# A nanobody against the strands and loops of ThiS

A glutamate lies on one strand of the sulfur carrier protein ThiS, its charged side chain set among alanine, valine and leucine. This mixed surface, on ThiS from Campylobacterales, was the site for a designed nanobody. All structures and outcomes described here came from computational prediction, and none was measured in a laboratory.

Target sequence: MQIFINGQAQEVSAPNIDSLIQTLGIEKRVCAVALNEQVVKKEEWGNTPLHENDRLECLQFMGGG

Starting nanobody: QVQLVESGGGLVQAGGSLRLSCTASGRIPDDYVVAWFRQAPGKERDRVSAIAWGSGGTWYHDSVKGRFTISRDNAKNTVYLQMNSLKPEDTAVYYCAAGRLEYWFIESAYAYWGQGTQVTVSS

Residues are numbered sequentially along each chain, without an antibody numbering scheme. The glutamate is target E57, and binder W59, W104 and F105 gathered around it in the starting model. The binder's CDR2 loop lay along target L59 to F61, while CDR3 reached across target A32 to K41. Each variant was built on the baseline, meaning the best design up to that point, and compared with it.

## The central strands and their margins

The variant with V to R at position 33 and W to H at position 59 was predicted to bind the target far more loosely. Binder W59 had packed against target E57 and L59 and hydrogen-bonded to E57, while binder V33 grazed L59. No reliable pose emerged, so either the smaller ring or the new charge beside a leucine could have been responsible.

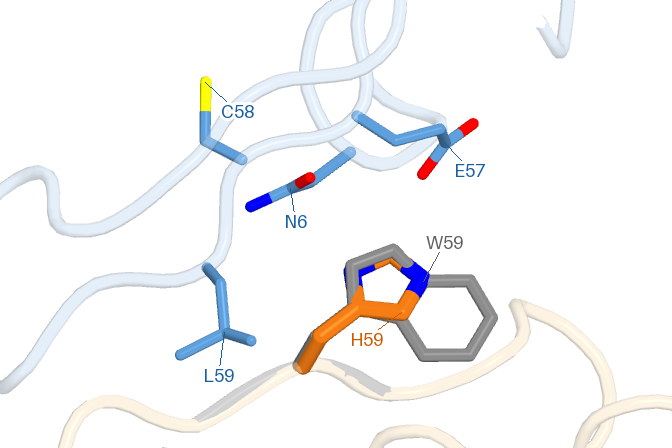
Binder W59 to H, overlaid on the earlier pose near target E57 and L59, with the old side chain gray, the new one orange and target residues blue. Dashes in these pictures mark polar contacts in a single prediction; a bond that most other predictions lack is treated as absent in the text.

Combining G to S at position 56 with I to V at position 106 made predicted binding essentially no different. The serine, like the glycine, only brushed target F61. The shorter valine drew back from target V39, which the isoleucine had packed against, suggesting that this contact had some slack.

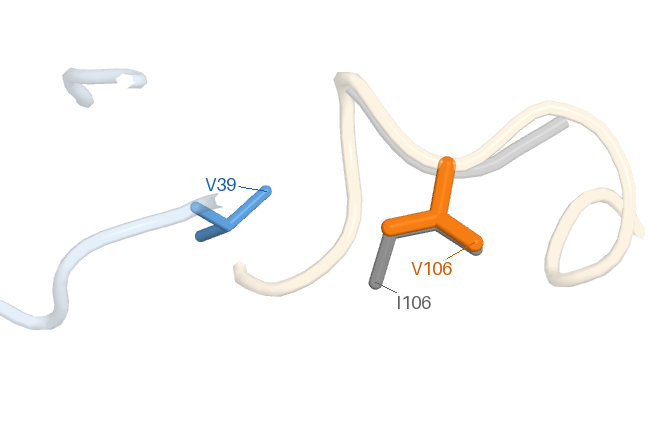
Binder I106 to V beside target V39.

With G to S at position 57 and F to N at position 105, modelled affinity was much lower. Binder F105 had covered target A34, E37 and E57, and binder G57 had lain lightly against target C31 and L59 to F61. The variant could not be placed with confidence.

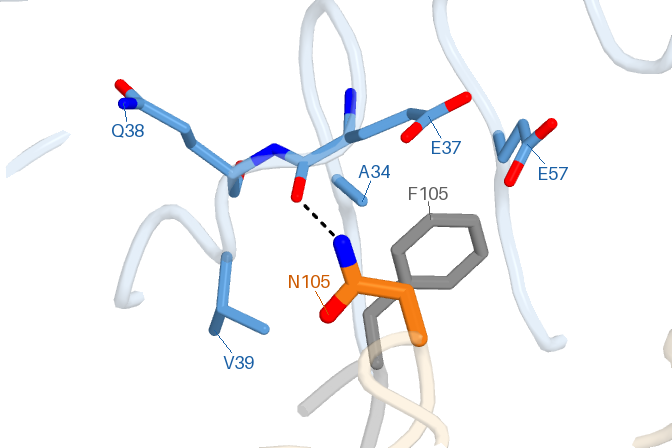
Binder F105 to N, from the double mutant, near target A34, E37 and E57.

F to N at position 105 alone gave a worse predicted binder, again without a dependable pose. A small polar amide probably could not replace a ring covering an alanine and the carbon stems of glutamates. The previous variant had fallen further, so its serine may have added to the cost.

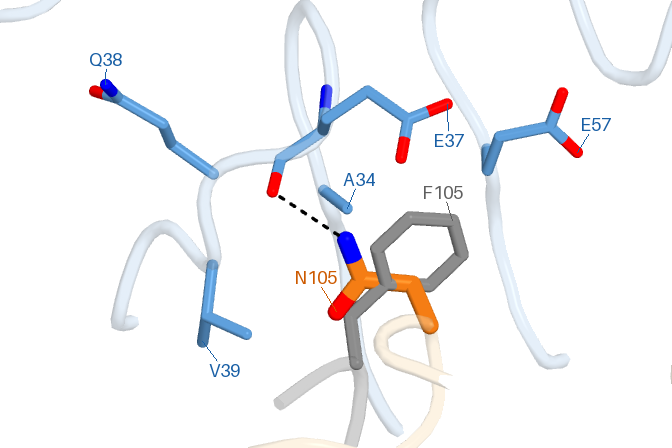
Binder F105 to N alone, near target A34, E37 and E57.

A variant carrying G to Y at position 57 and I to V at position 106 was expected to bind about as well as the baseline. The tyrosine hydrogen-bonded to the backbone of target K28 and packed along R29 to C31 and L59 to F61, and binder W104 reached target C58. However, binder S55 lost its packing on target F61, binder L101 lost its packing on target A32, and V106 again eased away from target V39. These gains and losses may have cancelled.

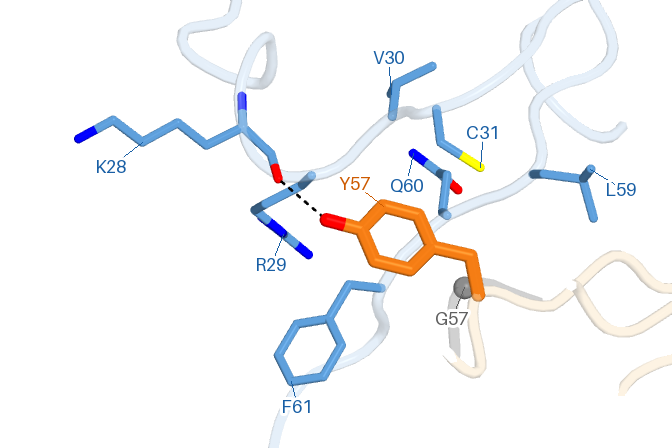
Binder G57 to Y among target K28 to C31 and L59 to F61.

L to Y at position 101, together with W to M at position 104, made computed binding much weaker. Binder W104 had spanned target A32, V33, E57 and L59, with binder L101 also resting on A32. The pose became uncertain. A flexible methionine may have filled the indole's place poorly, or the tyrosine may have crowded it.

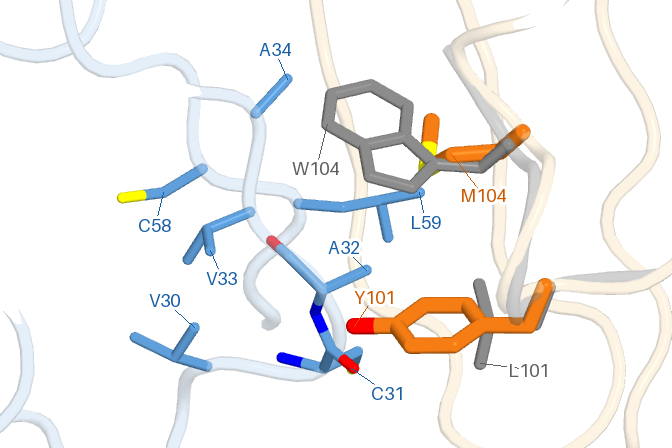
Binder W104 to M and L101 to Y, overlaid on the earlier pose near target A32, V33 and L59.

## The rim, from target V39 to F61

After mutation of I to L at position 106, predicted affinity was higher, and this variant became the baseline. The contacts did not explain the gain: leucine only skimmed target V39, where isoleucine had packed, and binder S55 no longer packed on target F61.

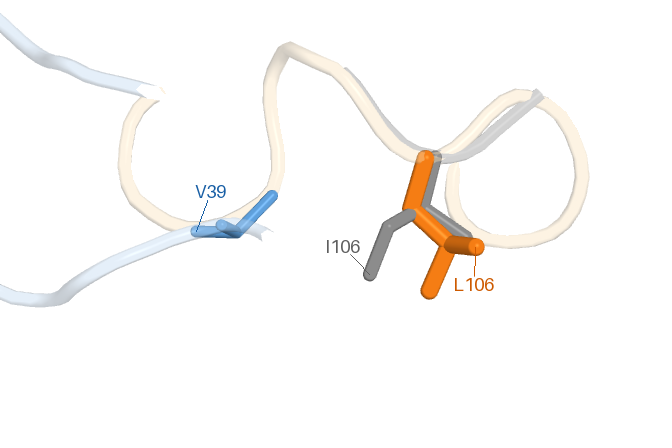
Binder I106 to L beside target V39.

V to L at position 33 with T to S at position 58 produced a worse binder in the model. Serine kept the backbone hydrogen bond to target Q60, and leucine still just touched target L59. The losses lay elsewhere, as binder A52 slipped from target C31 and binder Y103 lost its hydrogen bond and packing with target K41. Both mutations removed a branch next to the backbone, which might have altered how the loops sat.

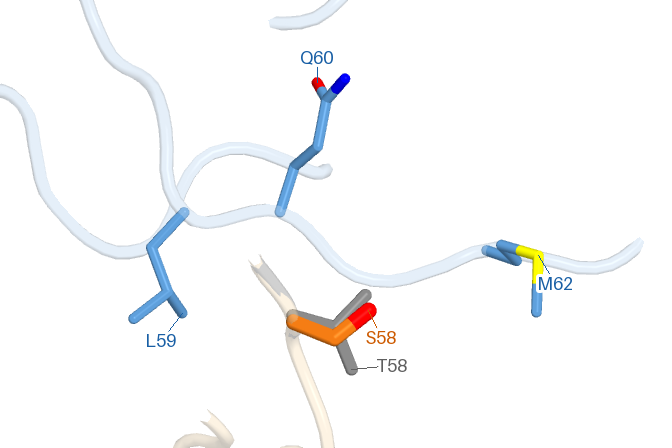
Binder T58 to S beside target L59, Q60 and M62.

The variant with G to R at position 56 and L to V at position 101 was predicted to bind more tightly, and both mutations were carried forward. Arginine packed on target F61, which glycine had scarcely reached; its long chain and flat, charged tip are well suited to an aromatic ring. Valine made only light contact with target A32 and L59, where leucine had packed on A32. Binder W104 gained target C58, while binder A52 lost target C31. Neither mutation could be credited separately.

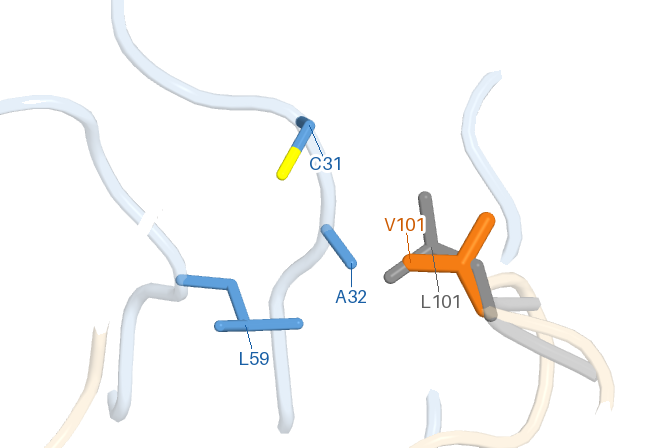
Binder L101 to V near target C31, A32 and L59.

## The K28 loop, E37 and K41

S to H at position 55 and F to W at position 105 together made modelled binding stronger, and the pair entered the baseline. Serine had hardly touched target C31 and F61, whereas histidine packed on R29, V30 and C31 and hydrogen-bonded to the K28 backbone. Tryptophan kept the packing on target A34, E37 and E57 and added a hydrogen bond to E37, which phenylalanine cannot donate. Binder R47 also formed a salt bridge with target E37, although binder W59 lost its packing on target L59. Either new ring may have helped by combining surface coverage with a polar bond.

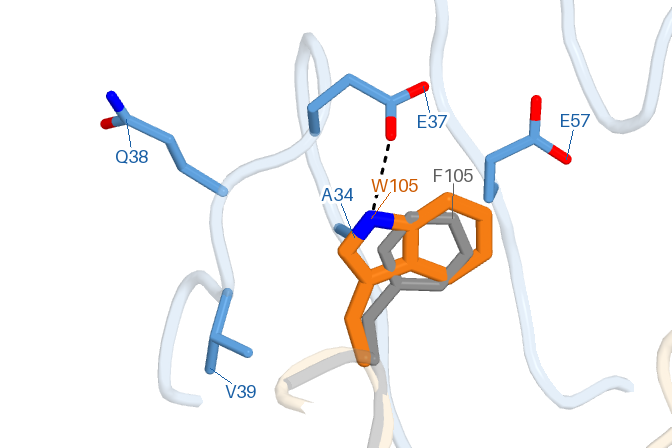
Binder F105 to W against target A34, E37 and E57.

For Y to N at position 103, computed affinity was about the same, and tyrosine was retained. It had packed against and hydrogen-bonded to target K41, while asparagine merely grazed V39 and K41. Bonds to a flexible surface lysine compete with water, which may explain why so little was lost.

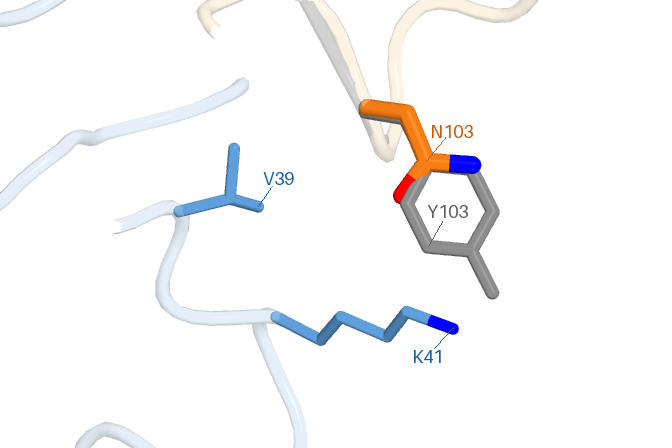
Binder Y103 to N near target V39 and K41.

## Around target L59 and across to CDR3

A to Y at position 50 plus R to M at position 56 yielded a far worse predicted binder, with no trustworthy pose. Binder A50 had sat at the edge of target L59, perhaps without room for a ring. Methionine also removed the charged tip of the arginine that had lain on target F61.

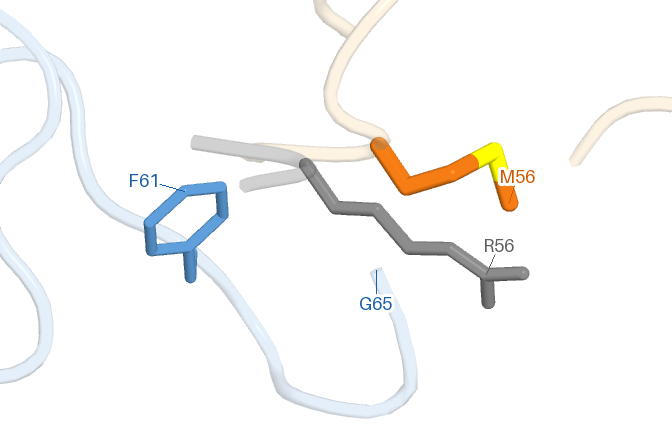
Binder R56 to M near target F61 and G65.

With W to M at position 59 and W to V at position 105, the nanobody was expected to bind much more loosely. Binder W59 had hydrogen-bonded to target E57 and W105 to target E37, and both had packed on E57. Neither replacement offered a ring or a side-chain donor, which plausibly explained the failure to settle on a pose.

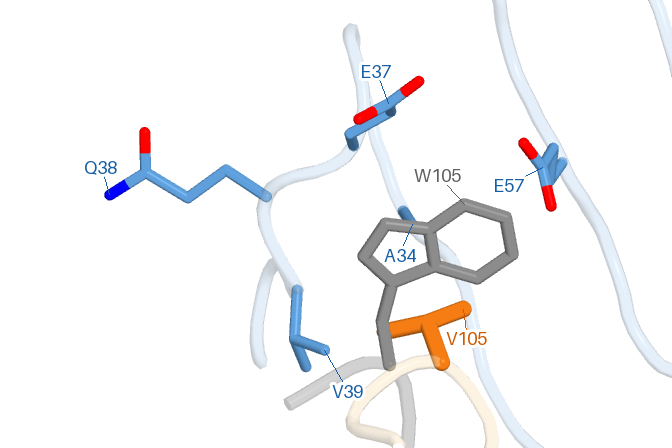
Binder W105 to V near target A34, E37 and E57.

Mutating A to W at position 52 and R to Y at position 56 made predicted binding far weaker and left the pose unresolved. Binder A52 had lightly touched target C31 and L59, where an indole may have been too bulky. Whether tyrosine could replace arginine against target F61 remained open.

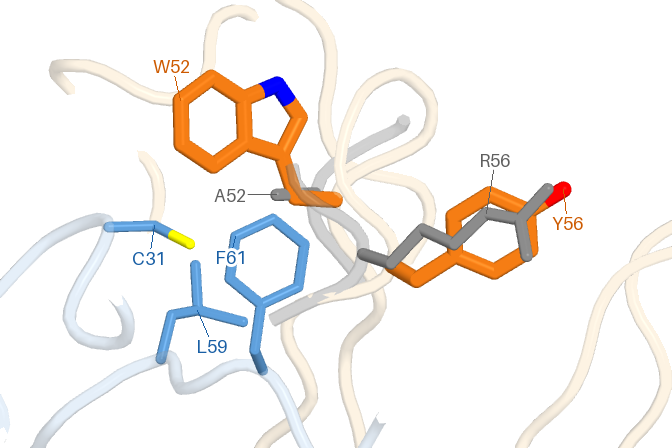
Binder A52 to W and R56 to Y near target C31, L59 and F61.

The variant with V to S at position 33 and E to R at position 102 had much lower modelled affinity and no convincing pose. Binder E102, originally in a salt bridge with target K41, by now only brushed it, but arginine could still have been repelled there. Serine meanwhile removed nonpolar surface beside target L59.

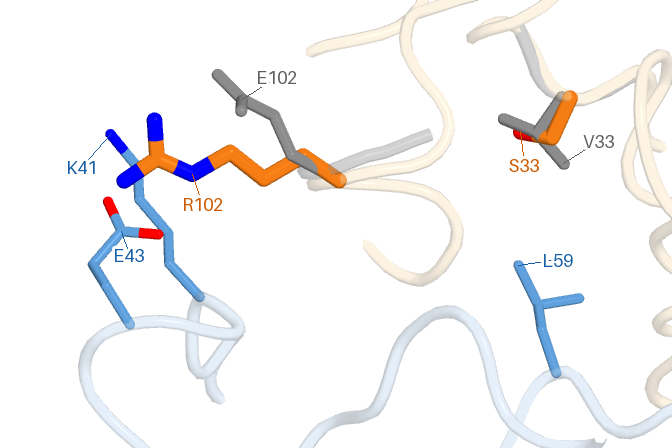
Binder E102 to R and V33 to S, overlaid on the earlier pose near target K41, E43 and L59.

G to H at position 57 with W to G at position 105 gave a far worse binder by prediction, and its placement was unclear. Glycine stripped away the side chain that had covered target A34, E37 and E57 and bonded to E37. That was the likelier cause, since position 57 had earlier accommodated a tyrosine, though histidine was not tested alone.

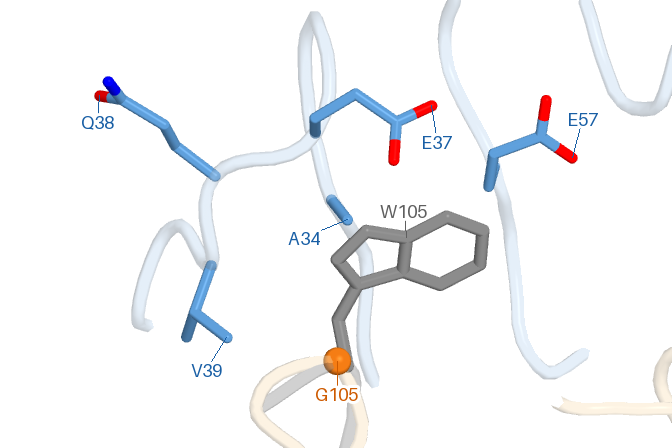
Binder W105 to G, overlaid on the earlier pose near target A34, E37 and E57.

The single mutation V to I at position 33 was predicted to loosen binding greatly. Isoleucine packed on target L59, which valine had only grazed, while binder H55 lost its packing on target V30. The extra methyl group may have nudged the binder out of position, but the contacts hardly accounted for so large a drop.

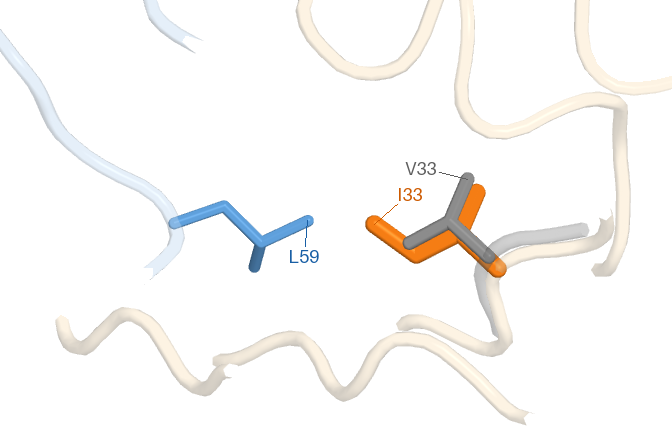
Binder V33 to I beside target L59.

## The backbone at target Q60

T to Y at position 58 and Y to R at position 103 made computed binding much weaker, with no credible pose. Binder T58 had paired backbone to backbone with target Q60, an arrangement a large ring might disturb. Arginine also put a positive charge where tyrosine had bonded to target K41.

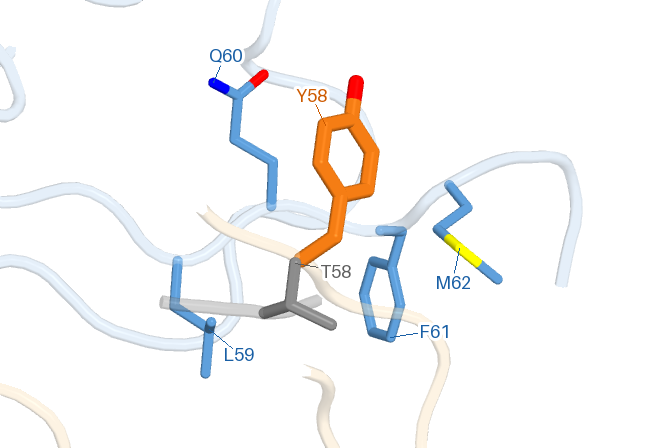
Binder T58 to Y along target L59 to M62.

With I to Y at position 51 and T to F at position 58, predicted affinity was far lower, and the complex could not be modelled confidently. Binder I51 had been in slight contact with target L59. Either ring might have distorted CDR2 and its backbone pairing with target Q60.

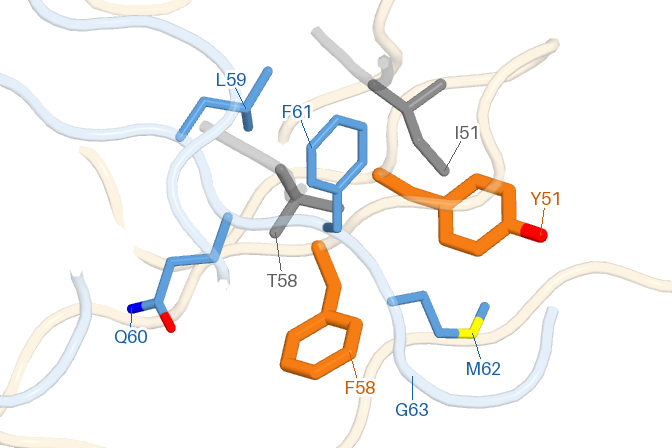
Binder T58 to F and I51 to Y along target L59 to G63.

## The complete interface

The best design carried S to H at position 55, G to R at 56, L to V at 101, F to W at 105 and I to L at 106. It was predicted to bind far better than the starting nanobody, with a confidently modelled interface.

Final sequence: QVQLVESGGGLVQAGGSLRLSCTASGRIPDDYVVAWFRQAPGKERDRVSAIAWGHRGTWYHDSVKGRFTISRDNAKNTVYLQMNSLKPEDTAVYYCAAGRVEYWWLESAYAYWGQGTQVTVSS

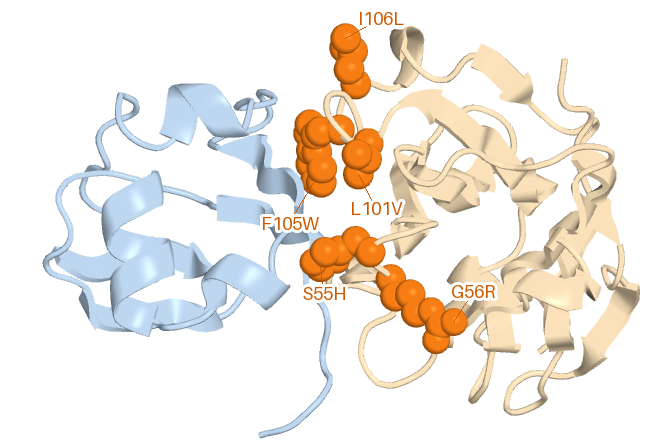
The final complex, with the target pale blue, the binder pale orange and the side chains that differ from the start shown as orange spheres.

The predictions favored large aromatic side chains over the target's central strands. Binder W59 and W105 packed around target E57 and hydrogen-bonded to E57 and E37, respectively. Binder W104 covered target A32, V33 and E57 to L59 and bonded to the V33 backbone. Every variant that shrank one of these rings fared worse, although only position 105 was tested alone.

Around this core, the favored design placed binder H55 on target K28 to C31, binder R56 on target F61, and binder T58 against the target Q60 backbone. From the framework, binder R47 and D62 formed salt bridges with target E37 and R55, and binder K65 bonded to the target N6 backbone. Leucine was preferred at binder position 106, while position 103 tolerated a smaller, neutral side chain.

The predictions argued for keeping valine at binder position 33, where even isoleucine was costly. With less certainty, because the mutations came in pairs, they disfavored bulky rings at binder positions 50, 51, 52 and 58 and positive charge facing target K41.